Interviewer: The target is a bacterial acylphosphatase: MPSDCKGCMAMIRKHIYYKGRVQGVGFRYTALRTARNFEVAGYVQNQMDGSVELVVEGESPQVEEFLADLAGAMGRYIRQVQEGEEPYTGEFIGFDVK

The starting minibinder is: NRRVEYLEAMGYFARHQYPRLTAEQRRAVDEFLRLADRAIARYRETGDEAELRRSIREAFEPFRRGMLSARRDGLLDPDDADDLDGLVAMARQ

All structures and effects here come from computational prediction, not measurement.

The first trial is E5->R + A9->V in the binder's first helix. E5 lies against target R33, near the like charge of D69, while A9 only grazes target Y29, T30 and R33. What happens?

Designer: The modelled interaction gets much stronger, and this becomes the baseline. R5 forms a salt bridge with target D69 and contacts A73 and the similarly charged R33. V9 settles against target Y29, T30 and R33. Relieved repulsion and fuller packing may both help, but this trial cannot separate them.

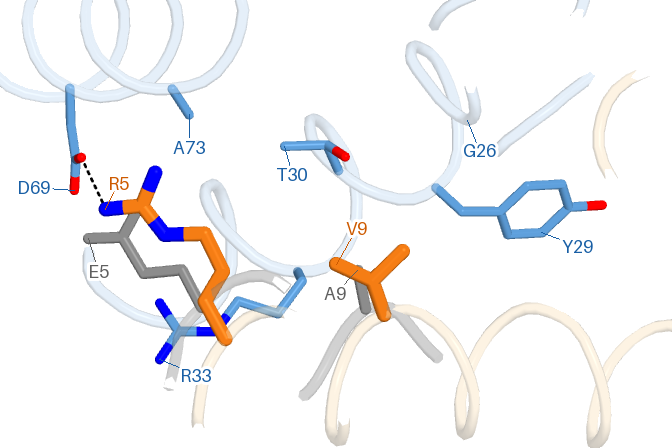
E5->R + A9->V near target Y29, T30, R33 and D69, with old side chains gray, new ones orange and target residues blue. Here and below, any dashes link polar atoms that lie close in one sampled model; the text goes by what most predictions agree on, which may be fewer bonds.

Interviewer: In the binder's fourth helix, D79 hydrogen-bonds through its backbone to target R28. What about D79->H?

Designer: It is predicted to be neutral, so D79 stays. Histidine makes the same bond, plausibly because that bond does not use the side chain.

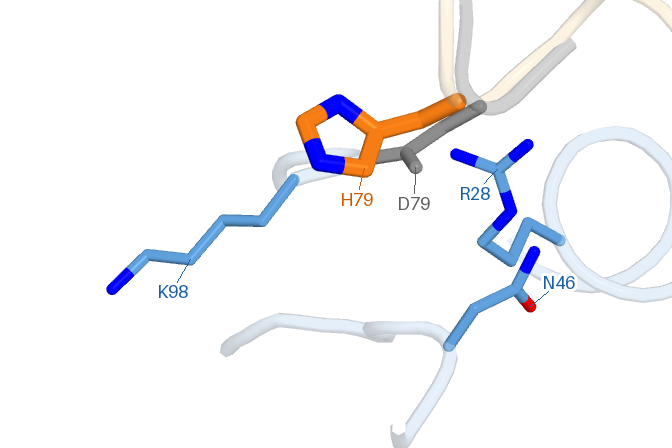
D79->H with target R28, N46 and K98.

Interviewer: Binder D83 hydrogen-bonds to the backbone of target G24, V25 and G26 and forms a salt bridge with R28. How does D83->S fare?

Designer: It is expected to reduce affinity sharply and is dropped. No reliable bound arrangement emerges. Serine is short and uncharged, so it probably cannot engage both the loop backbone and the arginine.

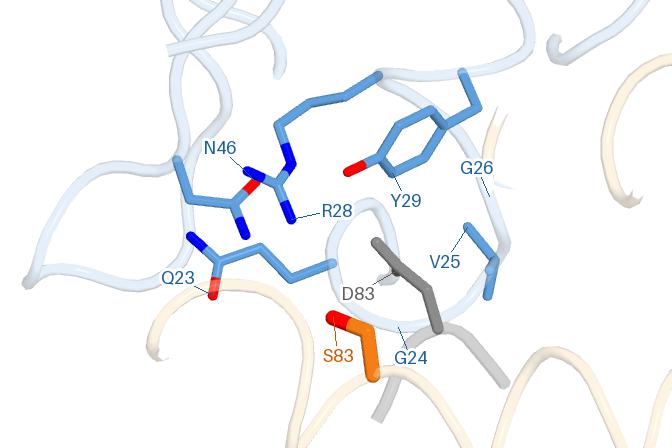
D83->S with target G24, V25, G26 and R28.

Interviewer: Binder G86 hardly reaches target G24 and V25. What does G86->F do?

Designer: It is predicted to improve binding greatly and joins the baseline. The ring rests against target V25 and Y77, probably burying hydrophobic surface that glycine leaves open. That apparently outweighs the loss of polar links from binder R5, Y12 and D83 to target D69, R36 and G24, respectively.

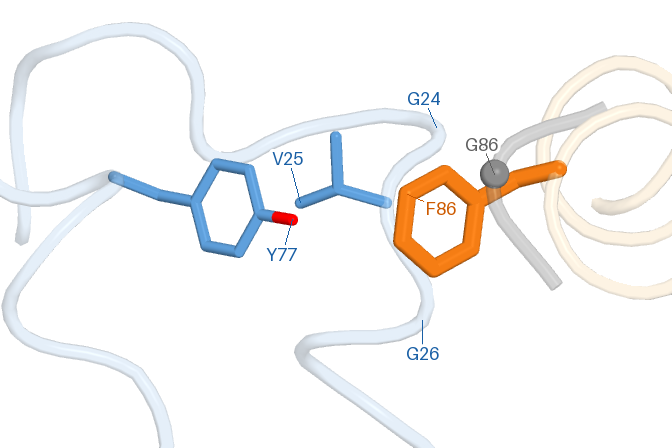
G86->F with target G24, V25, G26 and Y77.

Interviewer: Binder E8 lies against target R33 and forms a salt bridge with it. And E8->D?

Designer: Predicted binding is essentially unchanged, and E8 stays. Aspartate keeps both interactions, suggesting that either acid can reach the flexible arginine.

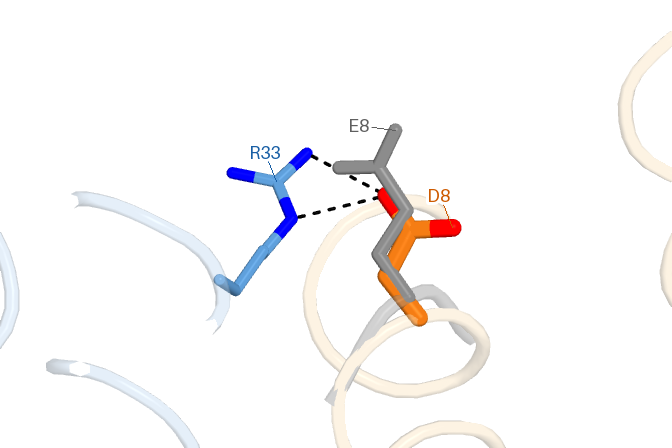
E8->D with target R33.

Interviewer: E8->A + F86->E changes that partner of target R33, along with the ring against target V25 and Y77. What follows?

Designer: The pair is predicted to be strongly deleterious and is discarded. A8 has no lasting target contact, and E86 keeps target V25 but loses Y77. The missing salt bridge, a charge on hydrophobic surface, or both could be responsible.

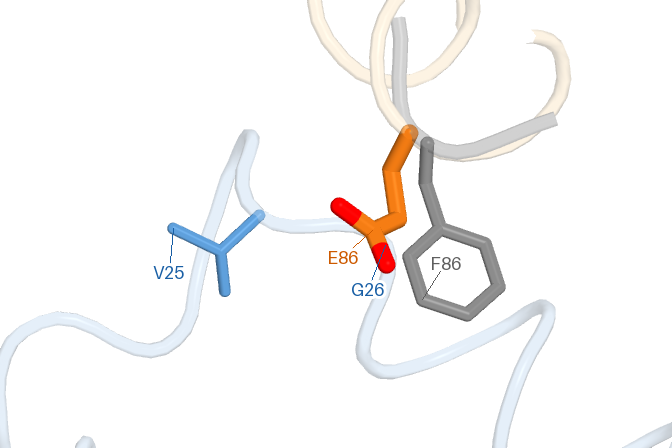
F86->E with target V25 and G26, the old binder superimposed on the new pose.

Interviewer: Binder Y12 contacts target L32, R33 and R36, while L68, in the binder's third helix, has no consistent target contact. What about Y12->A + L68->E?

Designer: Together they are expected to enhance affinity, and both enter the baseline. A12 still touches target L32 and R33, and E68 stays out of steady contact. Around the target loop, binder D83 gains a hydrogen bond to the V25 backbone, and binder F86 takes over its packing against G24. Binder D79 loses its bond to target R28. The binder may be settling differently, but the contacts don't clearly explain the gain.

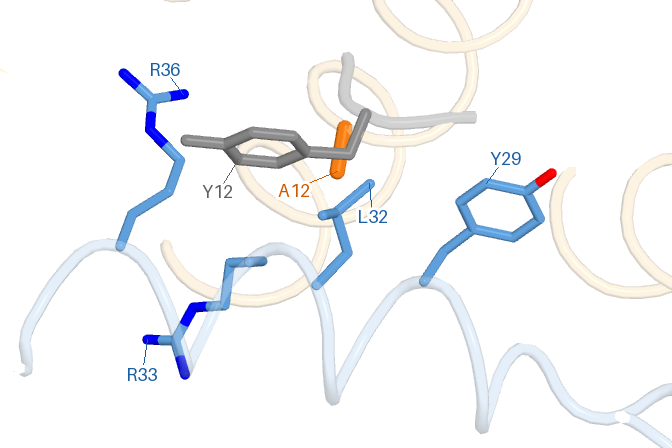
Y12->A with target Y29, L32, R33 and R36.

Interviewer: Binder R5 now sits against target R33 and A73. What comes of the reversal, R5->E?

Designer: The modelled interaction stays about as strong, so R5 remains. E5 touches target R33 but no longer A73. Charge here seems to matter little in this baseline, which already lacks the salt bridge to target D69.

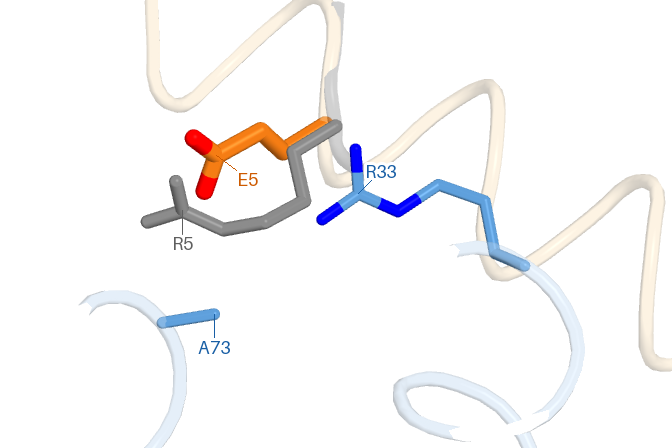
R5->E with target R33 and A73.

Interviewer: Binder D82 just brushes target G24, while D83 bonds to target R28 and the backbone of V25 and G26. How does D82->S + D83->F turn out?

Designer: It is predicted to impair binding severely and is not kept. S82 remains peripheral. F83 contacts target V25, G26 and Y29 but has neither the hydrogen bonds nor the salt bridge. Their loss is the likelier cause, though the mutations come together.

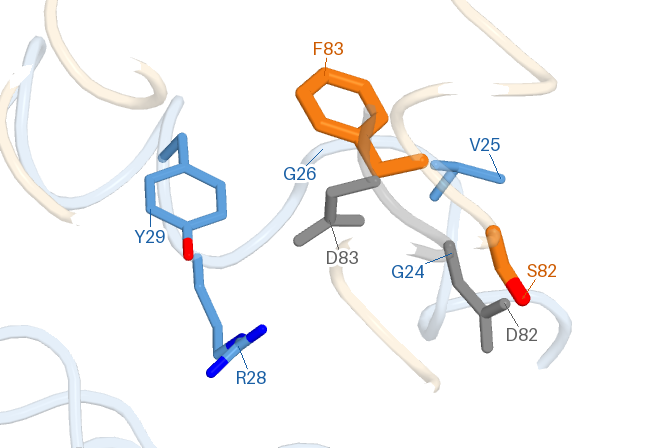
D82->S + D83->F with target G24, V25, G26, R28 and Y29.

Interviewer: Binder V9 meets target Y29 and T30, and binder F86 covers target G24, V25 and Y77. What is the prediction for V9->I + F86->R?

Designer: The modelled interaction gets much weaker, so the baseline stands. I9 keeps valine's contacts. R86 touches target V25 and hydrogen-bonds to Y77, but brings its charge near target R21 and R76. Repulsion and lost aromatic packing are plausible causes, without excluding a cost from isoleucine.

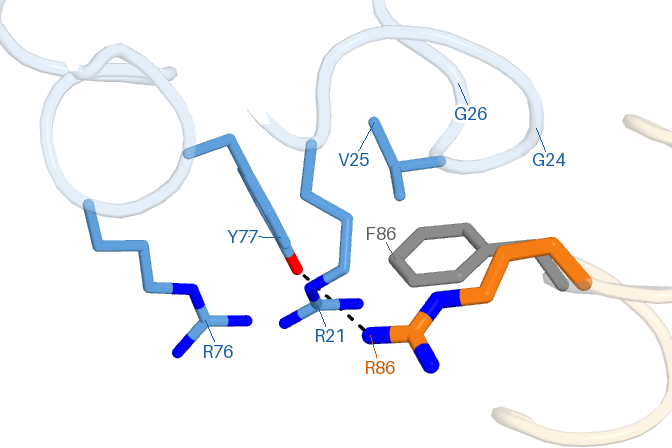
F86->R with target R21, V25, R76 and Y77.

Interviewer: Binder R5 contacts target R33 and A73, and binder D79 now touches and hydrogen-bonds to target N46. What about R5->N + D79->P?

Designer: A large drop in affinity is expected, and neither is carried forward. The binder's placement is too uncertain to read contacts from. Proline may disturb the fourth helix, but the effect cannot be assigned to either mutation.

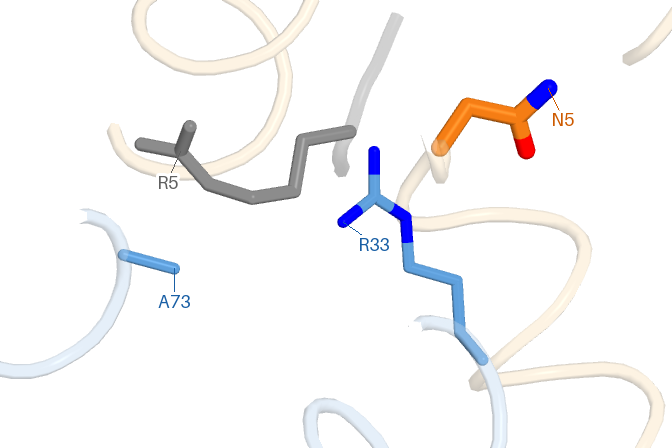
R5->N with target R33 and A73, the variant superimposed on the earlier design's pose.

Interviewer: Take A12->E + D83->V. Binder A12 touches target L32 and R33, and binder D83 holds the target's loop backbone and R28.

Designer: This is predicted to weaken binding greatly and is set aside. E12 gains a salt bridge with target R36 and broader packing, while V83 merely rests against target G24 and Y29. The new bridge probably cannot make up for the aspartate's lost polar bonds. Binder R44 also comes near the like charge of target R33.

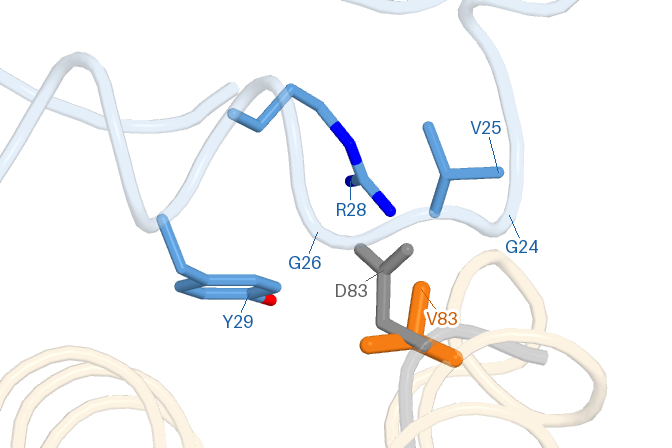
D83->V with target G24, V25, G26, R28 and Y29.

Interviewer: What does F86->W do to the binder's ring on target G24, V25 and Y77?

Designer: The swap is predicted to be neutral, leaving F86 in place. Tryptophan keeps target G24 and V25 and trades Y77 for G26, so another aromatic side chain appears to cover this patch comparably.

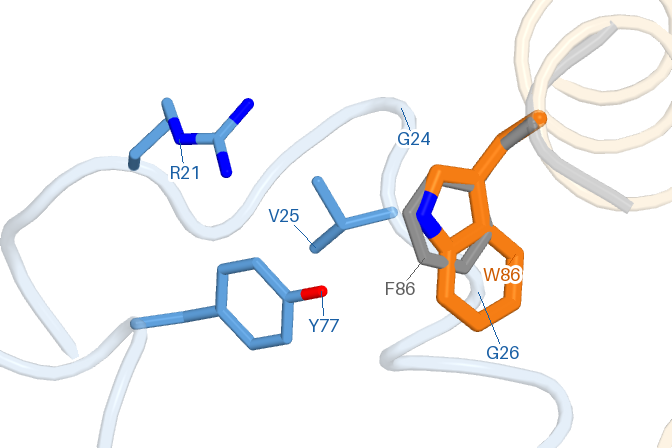
F86->W with target G24, V25, G26 and Y77.

Interviewer: And D82->A + D83->H? Binder D82 skims target G24, and D83 bonds to target V25, G26 and R28.

Designer: Predicted binding is far weaker, and the baseline holds. There is no dependable model of the complex. Histidine lacks aspartate's negative charge, which would fit the other results at position 83, although A82 could contribute.

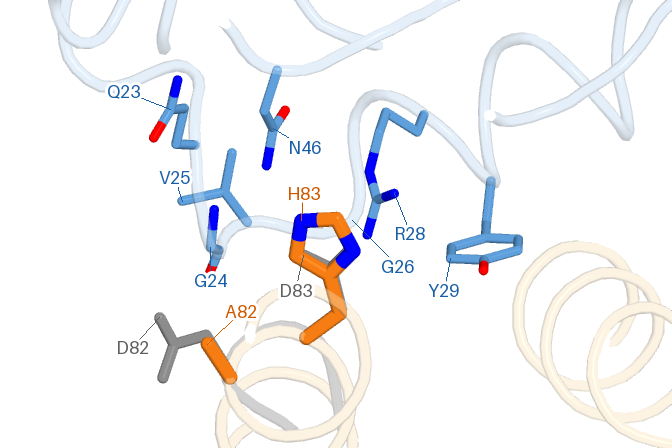
D82->A + D83->H with target G24, V25, G26 and R28, the variant superimposed on the earlier design's pose.

Interviewer: Q17, in the binder's first helix, hydrogen-bonds to target Y29. How does Q17->I fare?

Designer: Little change in affinity is expected, and Q17 stays. Isoleucine loses the bond and scarcely meets target Y29, suggesting that this bond adds little.

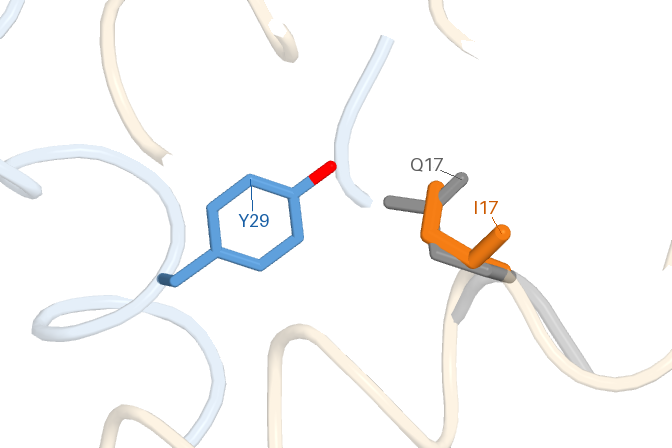
Q17->I with target Y29.

Interviewer: Binder R5 lies against target R33 and A73, and binder F86 against target G24, V25 and Y77. What happens with R5->M + F86->L?

Designer: The combination is predicted to be highly deleterious and is rejected. M5 preserves arginine's contacts, whereas L86 reaches only target V25. Leucine may be too small to replace the ring, although its effect is not isolated.

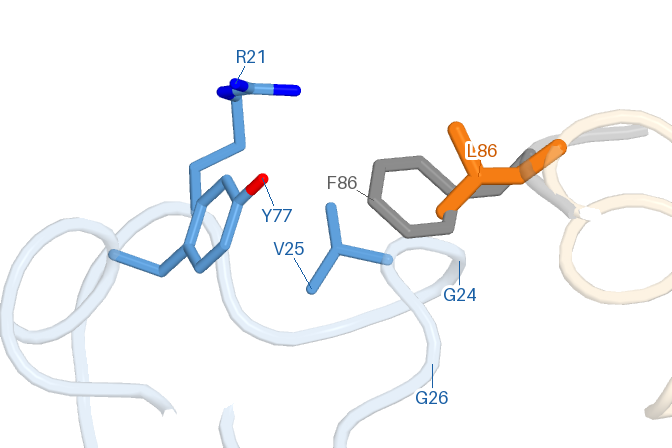
F86->L with target G24, V25, G26 and Y77.

Interviewer: Which design comes out best overall?

Designer: The one carrying E5->R + A9->V + Y12->A + L68->E + G86->F. Its interface is modelled with confidence, and it is predicted to bind much more strongly than the starting design.

Its sequence is: NRRVRYLEVMGAFARHQYPRLTAEQRRAVDEFLRLADRAIARYRETGDEAELRRSIREAFEPFRRGMESARRDGLLDPDDADDLDFLVAMARQ

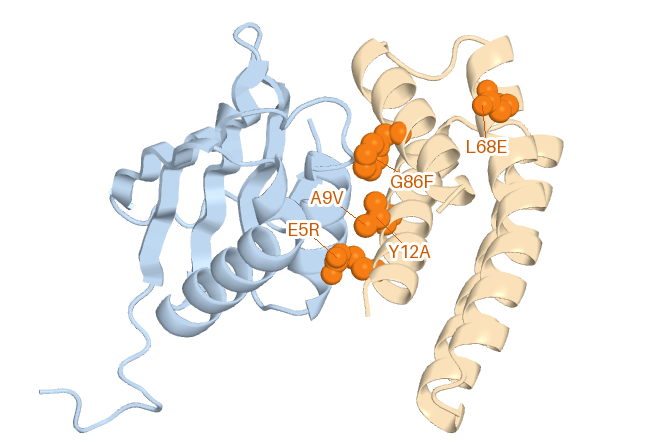
The final complex, with the target pale blue, the binder pale orange and side chains that differ from the start as orange spheres.

Interviewer: So what does this target want from a binder?

Designer: The predictions favor two anchors on the binder's fourth helix. One is aspartate at 83, pairing with target R28 and accepting hydrogen bonds from the loop backbone at V25 and G26. The other is an aromatic ring at 86, phenylalanine or tryptophan, over target V25 and its neighbors. Binder D80 also engages target R28 and Y29, but its importance is untested.

On the first helix, the favored design has valine at 9 against target Y29 and T30, alanine at 12 against target L32 and R33, and an acid of either length at 8 facing target R33. The individual value of these is less certain, because the supporting mutations come in pairs. Binder positions 5, 17 and 79 each tolerate the substitution tried there alone.

The predictions argue against replacing binder D83, even with a side chain that adds packing, and against glycine at 86. With less certainty, they also disfavor a charge or leucine at 86 and proline at 79.